Substitutions in a minibinder against a Bacillales DUF2920 protein

An arginine in a loop of the target, a DUF2920 domain-containing protein from Bacillales, lay against several side chains of a 76-residue minibinder. The binder's first helix ran along this loop and a largely nonpolar patch beside it, while its second reached a more polar surface. All structures and binding changes described here were computed, and none was observed in an experiment.

Target sequence, possibly one domain of the protein: MAKDYQVNWSAHPNIYNNYSERSFNVYFSEPDSGVNSETGLLLLIPGFDGHANSNVYQKMRRVFADQYNLVTVQCDYFGQEFMQSYRSPHINISPQDVASVFQPNEIDLIFKEGFNSAHFLDIASKYKIWVKAYEVLNESNENFNDMGLMQALDNITAICYVIQILKDNNLEFNTNKIIVYGQSHGAYLSYLCNAFAPTLFKLLIDNSAWLFPDYLLNERYLKHEIGDMFLDISFTYMASKLDNDSEILHLPTLYKSFNNLCHIQSFHGTTDSLISHIKKRQFCNTLANCMYHEISEDKLDGSAFQSTNHGLNSDFLELFHFVLNNKHFEKSTDLQLNPIQILTESHHYHFDYSSGVPALYIYNT

Starting binder, the first working design: MKLRIRIDEKLTKEELRKALMRAYLRFIFQLQDAGLDFQSEEIQKMIDKLRDKIEEALFDYDEDNITVEIIVESEE

Folding the sequences together gives this model.
């Protein structure tokens, strides 16, 4: 059985709070057979509603480690607490708001002793109405869902630390078998990681990546259908109020700034309501080394491809198997992470790897 | 405090996800109705444990199953 490790390390300083020092947990699983010259690494990036220390991700790290001979890496990246589902939704509704819909006795049951959420849910489910709620987020300059730069930096830092541990223990591994894999926002972060460390990853697996973090522009909604009622729970993220540099975060723009060498396997459903498959196809068609898989109804297999919707209702392990089946990796070579520079209209981003982990310096243009 | 979610019908994985998320929503509202402090470490840990168990139930789901049960307990 794969061996699990958890280590707390220094993270990249907080670029939003005067480069204040911070730390984070890194989780990785080693194959039961140990690390050898054919062993690769997998950076598996959780998106919304996922986190590295969940039972599911612990199981997945072990399975990936043993089945594919991978040191599988995850971390508690910046703001990951705010990637989770709601914890404190607030409904601001009065008896007057429902007086034309609910019966008087129903209104009394809900409101007589102060608003009762459970009674509201039961009663409202009988009516075809739309109800709005909002999540109360406790974001701050010290930690918030930035959906971009800090999250990518933490994921690169995590895999770079694990690489350094393998080197420090004189363990041979295959530097040409370094894989990054994500779904939805995790896939978006995978593209950022590849752009900010363009010689590190040799395979990127993208299930339904965003092309831009939409929640910087719009509210996130989690929708429930409960009987006849619809309940929308909205999230307004602190990052939407910042002056973000869209050019460093918009994948079609960002990927014009360098020649991609990483092999990309991209998967996207034709009925994805969050990210247009037309825009995704256009982006992928501009990339060197990209194989784009558009999943229409005729491609559903009940395994890797269970839906044409966002995420494909796909099993992480089945999609990985689909990609890795019959794949061969080149023999290990010297891994060199040279400094890189990305210019946008407003900023100059310098990623320095001389210490073995990324250090980002941002200058006005 | 104890939470039990039980579903005794054959569902697709997507149908199960929707059912479990409705149960999650009901649980959150039951906590609100009890006046519990959602910022307390104890309540946050319970919510985290419930979400983790829902994710695990979906991950382990075999479509031939006819019963899914989730139990979350806190110690007071």
């Amino acid at each position: 059985m794969a061996k699990d490790y958890q280590v707390n390390w220094s993270a990249h300083p907080n670029i939003y709070n005067n480069y204040s020092e911070r730390s984070f947990n890194v989780y990785f699983s080693e194959p039961d057979s140990g690390v050898n010259s054919e062993t690769g690494l997998l950076l598996l990036i959780p998106g919304f509603d996922g986190h590295a220390n969940s039972n599911v991700y612990q199981k997945m790290r072990r399975v990936f480690a043993d089945q594919y001979n991978l040191v599988t890496v995850q971390c508690d990246y910046f703001g990951q607490e705010f990637m989770q589902s709601y914890r404190s939704p607030h409904i601001n509704i009065s008896p007057q708001d429902v007086a034309s819909v609910f019966q008087p006795n129903e209104i009394d049951l809900i409101f007589k002793e102060g608003f009762n959420s459970a009674h509201f849910l039961d009663i409202a489910s009988k009516y075809k109405i739309w109800v709005k709620a909002y999540e109360v987020l406790n974001e701050s300059n010290e930690n918030f869902n930035d959906m971009g730069l800090m999250q990518a930096l933490d994921n690169i830092t995590a895999i770079c630390y694990v690489i350094q541990i393998l080197k420090d223990n004189n363990l041979e591994f295959n530097t040409n078998k370094i894989i990054v894999y994500g779904q939805s926002h995790g896939a978006y972060l995978s593209y950022l990681c590849n752009a900010f460390a363009p010689t590190l990853f040799k395979l990127l697996i993208d299930n339904s990546a965003w092309l831009f973090p939409d929640y910087l522009l719009n509210e996130r909604y989690l929708k429930h259908e409960i009987g006849d009622m619809f309940l929308d729970i909205s999230f307004t993220y602190m990052a939407s109020k910042l002056d973000n540099d869209s050019e460093i975060l918009h994948l079609p723009t960002l990927y014009k700034s360098f020649n991609n060498l990483c092999h990309i396997q991209s998967f996207h459903g034709t009925t994805d309501s969050l990210i247009s498959h037309i825009k995704k196809r256009q982006f992928c068609n501009t990339l060197a080394n990209c194989m784009y898989h558009e999943i229409s109804e005729d491609k559903l297999d009940g395994s890797a491809f269970q839906s044409t919707n966002h995420g494909l209702n796909s099993d992480f392990l089945e999609l990985f198997h689909f990609v890795l089946n019959n794949k061969h990796f080149e023999k290990s070579t010297d891994l060199q992470l040279n400094p890189i520079q990305i210019l946008t209209e407003s900023h100059h981003y310098h990623f320095d790897y001389s210490s073995g982990v990324p250090a980002l310096y941002i200058y006005n243009t | 405090m104890k939470l039990r979610i039980r579903i005794d019908e054959k569902l697709t994985k997507e149908e199960l996800r929707k059912a479990l998320m409705r149960a999650y929503l009901r649980f959150i509202f039951q906590l609100q109705d009890a006046g519990l402090d959602f910022q307390s470490e104890e309540i946050q840990k319970m919510i985290d444990k419930l979400r983790d168990k829902i994710e695990e139930a979906l991950f382990d789901y075999d479509e031939d199953n006819i019963t899914v049960e989730i139990i979350v307990e806190s110690e007071e």

The first round introduced Y24F and F38M. Tyr24, in the first helix, packed against the target's Tyr86 and hydrogen-bonded to its backbone; Phe38, in a loop, rested on the target's Arg87 and Ser88. Of the two designs, the variant was the better predicted binder, and it became the working design. Phe24 still met Tyr86 without the hydroxyl, and Met38 retained Ser88. The lost hydrogen bond was apparently dispensable, though neither substitution could be credited alone.

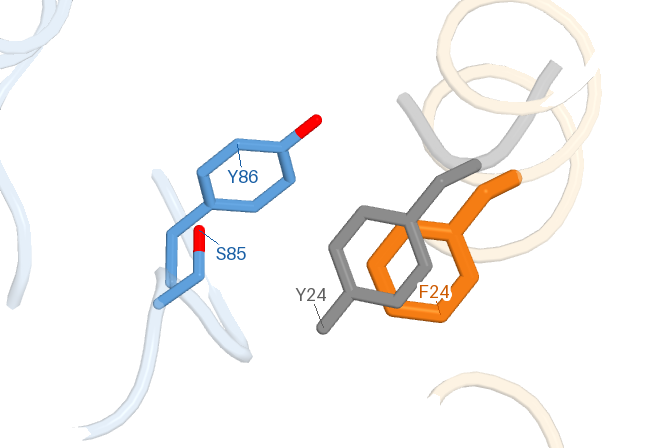
Y24F beside the target's Ser85 and Tyr86, with the old side chain gray, the new one orange and target residues blue. Here and below, any dashes link polar atoms that lie close in one sampled model; the discussion ignores those that don't recur across predictions.

Next came R26E and D52G. Arg26 formed a salt bridge with the target's Asp122, and Asp52, in the second helix, hydrogen-bonded to the target's His51. The pair weakened predicted binding and was dropped. Glu26 touched only Leu121, and Gly52 made no lasting contact. Placing an acid near Asp122 was probably costly, as was putting flexible glycine in a helix.

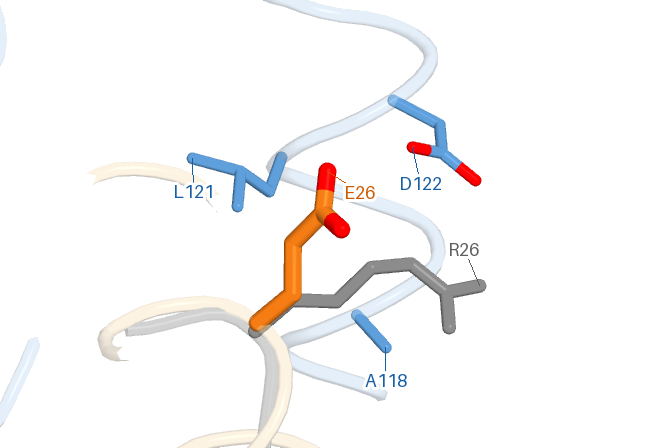
R26E with the target's Ala118, Leu121 and Asp122.

The third round combined F29R, Q39W and D60Q. Phe29 nestled among the target's Pro89, Ile91, Ser117, Ala118 and Leu121; Gln39 grazed Val136 and Asn138, and Asp60 paired with Lys59. According to the model, affinity probably fell sharply, and the variant was discarded. No reliable bound structure emerged. Forcing a charge into the nonpolar site of Phe29 was the likeliest cause.

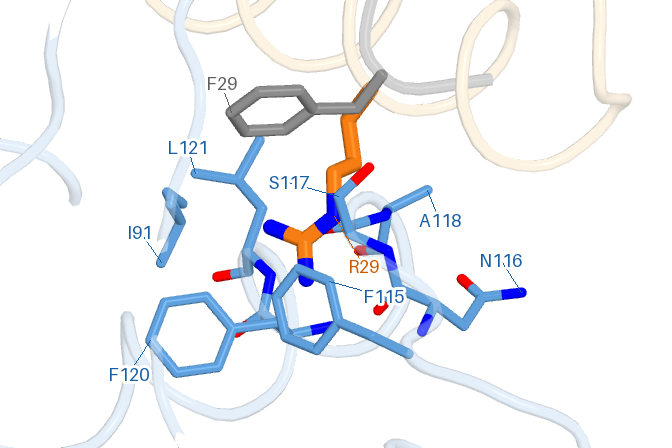
F29R, overlaid on the earlier design's pose, with the target's Ile91, Ser117, Ala118 and Leu121.

D33A and I47Q followed. Asp33 hydrogen-bonded to the target's Ser117 and the backbone of Ser117 and Ala118, while Ile47 leaned on Arg87. Neither design was clearly the better predicted binder, so the working design stayed. Ala33 merely touched Ala118, but Gln47 added hydrogen bonds to Arg87. Either the changes offset each other or neither mattered much.

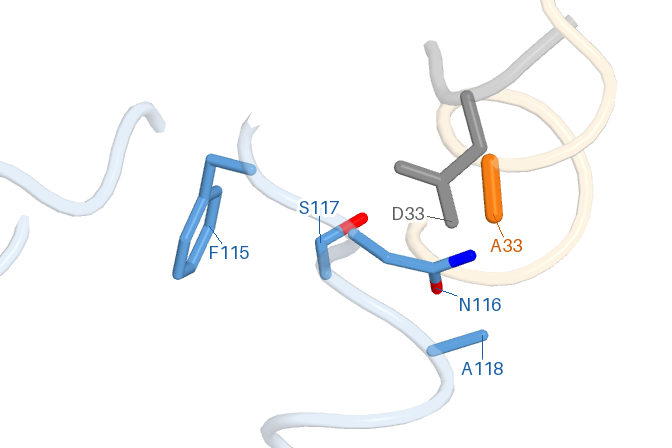
D33A with the target's Phe115, Asn116, Ser117 and Ala118.

The fifth round paired D33Y, at the same hydrogen-bonding position, with E55Q, where Glu55 only brushed the target's Val56. Computed binding remained much as it was, and neither was kept. Tyr33 lay against the target's Phe115 and Asn116, and Gln55 bonded to the backbone of its Asp49. The hydrogen bonds of Asp33 again appeared replaceable.

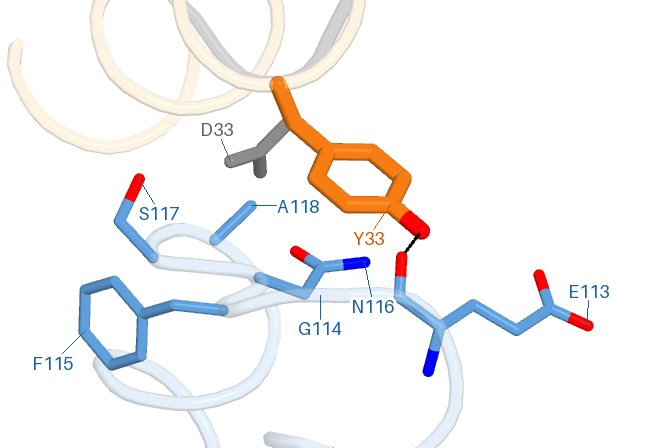
D33Y with the target's Phe115, Asn116 and Ser117.

E55Q was then tried with K18R, at a lysine that formed a salt bridge with the target's Glu225. The model suggested little effect on affinity, and the working design stood. Arg18 preserved the bridge and Gln55 again reached Asp49, so either basic side chain seemed to serve at position 18.

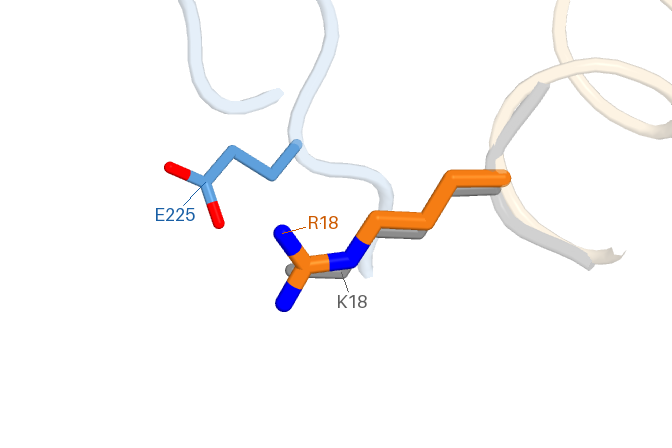
K18R with the target's Glu225.

The seventh round made F24L and R51Q. Phe24 packed on the target's Tyr86; Arg51 bonded to the backbone of Ser85 and Tyr86 but sat near the like charge of Arg87. The two designs were about equal in predicted binding, and the variant was set aside. Leu24 still met Tyr86, and Gln51 kept the bond to it. Relief of repulsion may have been balanced by losing the bond to Ser85.

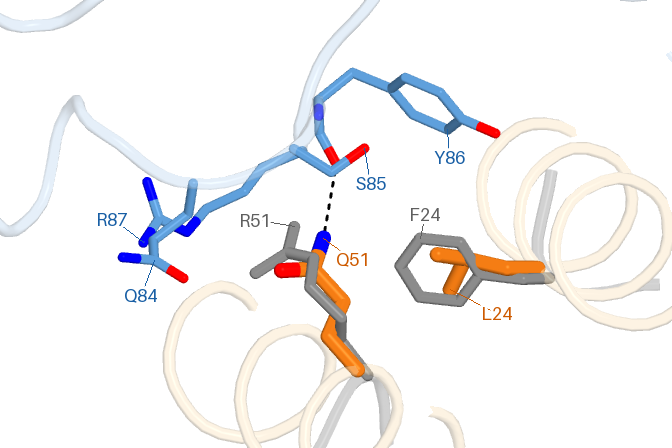
R51Q and F24L with the target's Ser85, Tyr86 and Arg87.

F24L returned with F27H and D48E. Phe27 had no persistent target contact, whereas Asp48 formed a salt bridge with the target's Arg87. Together they left modelled binding essentially unchanged and were not adopted. Glu48 kept the bridge and also reached the target's His51. Neither Leu24 nor His27 engaged the target steadily, suggesting that these positions contributed little.

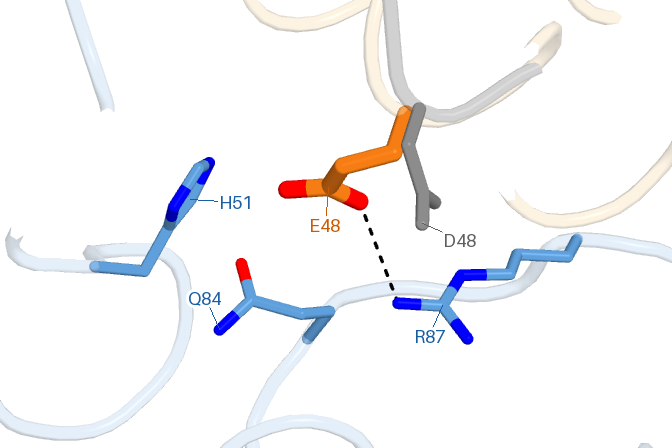
D48E with the target's His51, Gln84 and Arg87.

The ninth round brought M21W, D52E and E56D. Met21 skimmed the target's Tyr86, Asp52 bonded to its His51, and Glu56 engaged its Asn55 and Lys59. In the model, affinity probably did not shift, so the working design remained. Trp21 made only glancing contacts, Glu52 still packed on His51, and the shorter Asp56 held Asn55 but lost Lys59. That salt bridge appeared nonessential.

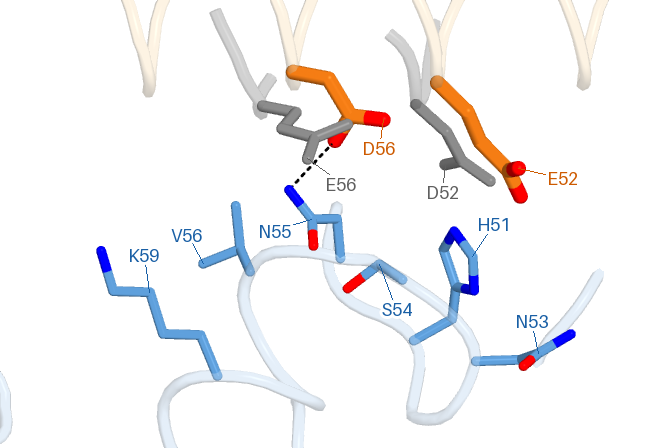
E56D and D52E with the target's His51, Ser54, Asn55 and Lys59.

D33S, D48E and F59Y came next. Asp33 and Asp48 held the target's Ser117 and Arg87, respectively, and Phe59 covered its Val56, Lys59 and Met60. Neither design led in predicted binding, and nothing was carried forward. Ser33 reproduced the hydrogen bonds without a charge, and Tyr59 kept Val56 and Met60, which may explain the tie. Glu48 this time scarcely reached Arg87.

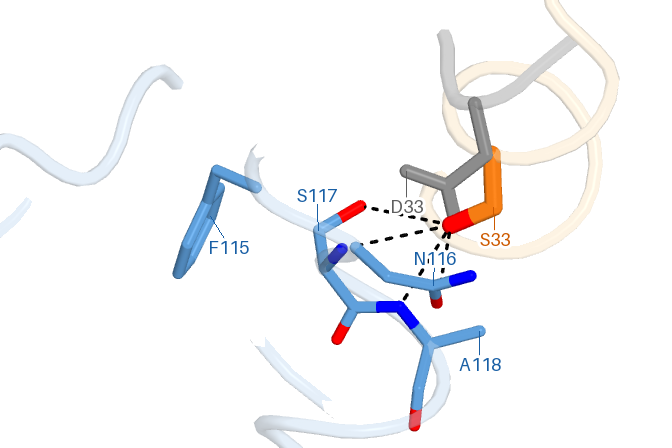
D33S with the target's Asn116, Ser117 and Ala118.

The eleventh round tested Q32N, F59N and D60L. Gln32 hydrogen-bonded to the target's Ser88 and Pro89 backbone, while Phe59 and Asp60 met the helix bearing its Lys59. Predicted binding stayed about level, and the working design was retained. All the new side chains made only marginal contact, so the interactions they replaced probably carried little of the interface.

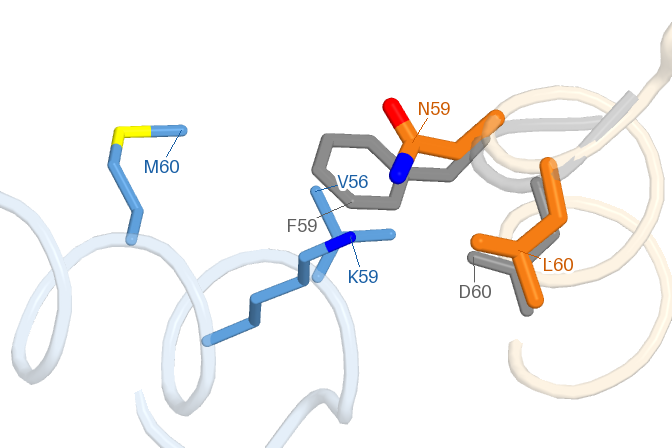
F59N and D60L with the target's Val56, Lys59 and Met60.

R26H, D33Y and D52T then altered the residues that bonded to the target's Asp122, Ser117 and His51, respectively. The model indicated a probable loss of affinity, and the variant was dropped. His26 offered Asp122 a hydrogen bond instead of a salt bridge, Tyr33 again met Phe115, and Thr52 hardly reached His51. Since D33Y had been tolerated before, suspicion fell on positions 26 and 52, both also changed in the second round.

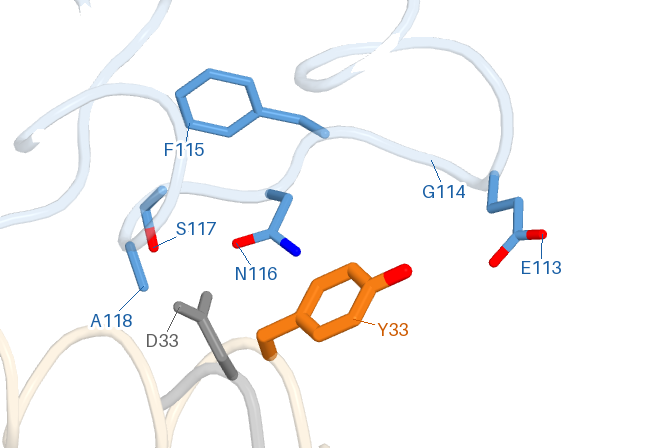
D33Y with the target's Phe115, Asn116 and Ser117.

The thirteenth round applied R22M, M38N and I47A. Arg22 bonded to the target's Ser125 and packed on Ile226, Met38 touched Ser88, and Ile47 supported Arg87. Of the two, the working design was the better predicted binder and was kept. Met22 retained only Ile226, Asn38 still met Ser88, and Ala47 largely lost Arg87. The Ser125 bond had vanished in earlier rounds without evident penalty, so reduced packing was a more plausible cause.

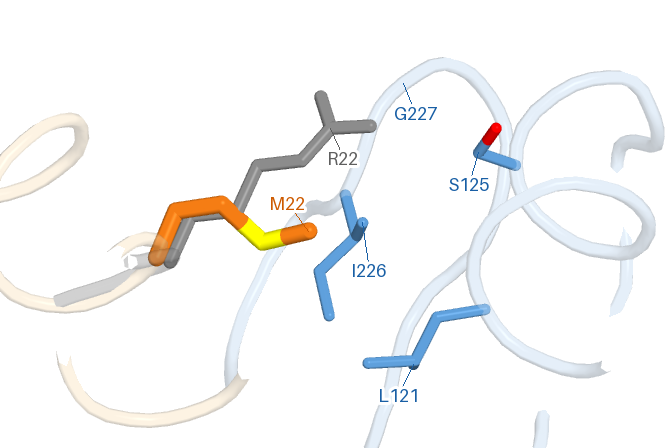
R22M with the target's Leu121, Ser125 and Ile226.

I28W, F29W and Q32H were made together in the first helix. Ile28 rested on the target's Tyr86 and Arg87, Phe29 occupied the site between Pro89 and Leu121, and Gln32 bonded to Ser88. The combination greatly weakened computed binding and was discarded. Trp28 spread along the Arg87 loop, Trp29 lost Pro89 and Ala118, and His32 only grazed Ser117. Adjacent tryptophans may have been too bulky for the helix to seat closely.

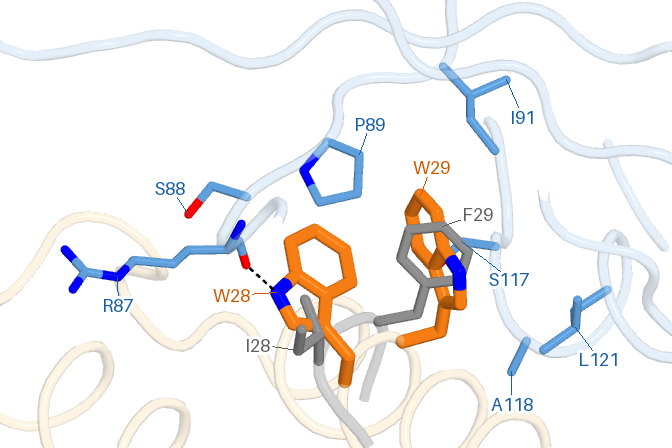
F29W and I28W with the target's Arg87, Pro89, Ile91 and Leu121.

The fifteenth round combined L25F, F29Y and D48S. Leu25 touched the target's Tyr86 and Leu121, Phe29 sat in its nonpolar site, and Asp48 paired with Arg87. By the model's estimate, affinity probably declined, and the working design stayed. Phe25 reached His224, Ile226 and Leu231, and Tyr29 bonded to the Pro89 backbone, but both lost Leu121, as did Arg26. Ser48 gave up the salt bridge. The added bulk may have eased the helix away from Leu121.

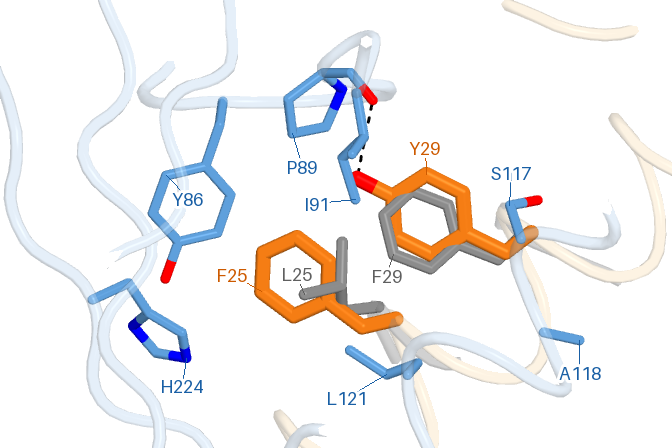
F29Y and L25F with the target's Tyr86, Pro89, Leu121 and His224.

A19K, M21E and R22F followed. Ala19 had no stable target contact, Met21 skimmed the target's Tyr86, and Arg22 met Ser125 and Ile226. The variant was the better predicted binder of the two and became the working design. Glu21 hydrogen-bonded to Tyr86 and His224, and Phe22 packed across Leu121, Ser125 and Ile226, while Lys19 stayed clear of the target. Polar pairing and a broader nonpolar contact, which Trp21 and Met22 had not supplied, probably accounted for the gain, although their shares could not be separated.

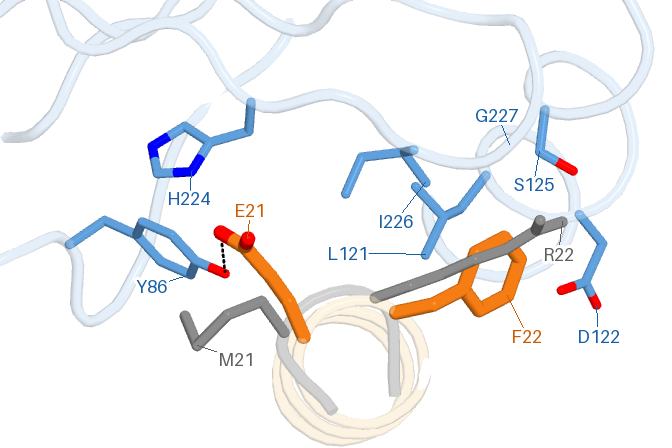
R22F and M21E with the target's Tyr86, Leu121, Ser125, His224 and Ile226.

This design, carrying A19K, M21E, R22F, Y24F and F38M, was the best overall, with a confidently modelled interface and stronger predicted binding than the start.

Final binder: MKLRIRIDEKLTKEELRKKLEFAFLRFIFQLQDAGLDMQSEEIQKMIDKLRDKIEEALFDYDEDNITVEIIVESEE

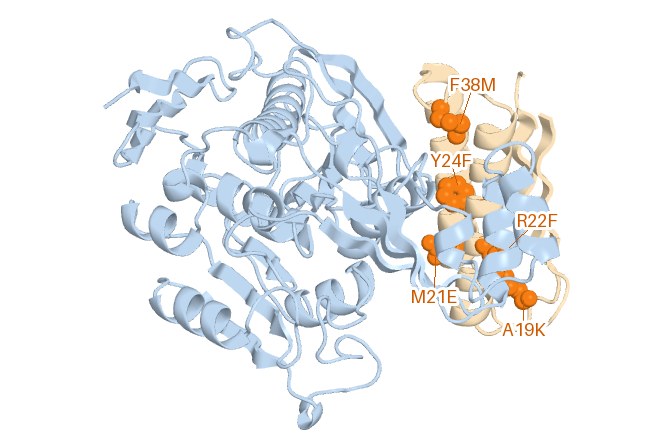
The final complex, with the target pale blue, the binder pale orange and side chains differing from the start as orange spheres.

The predictions favored a first helix seated closely on the target's Pro89, Ile91, Leu121 and Ile226, using the binder's Phe22, Leu25 and Phe29. Every variant that replaced Phe29 with a charged or larger residue fared worse, though each carried other substitutions. Around this core, the model preferred Glu21 toward the target's Tyr86 and His224, Arg26 opposite its Asp122, an acid at position 52 near its His51, and a side chain larger than alanine at 47 with an acid at 48 beside its Arg87. Positions 24, 33, 55, 56 and 59 were more forgiving. The changes to avoid, on these predictions, were charge or extra bulk at 29, crowding at 25 and 28, and loss of the positive charge at 26.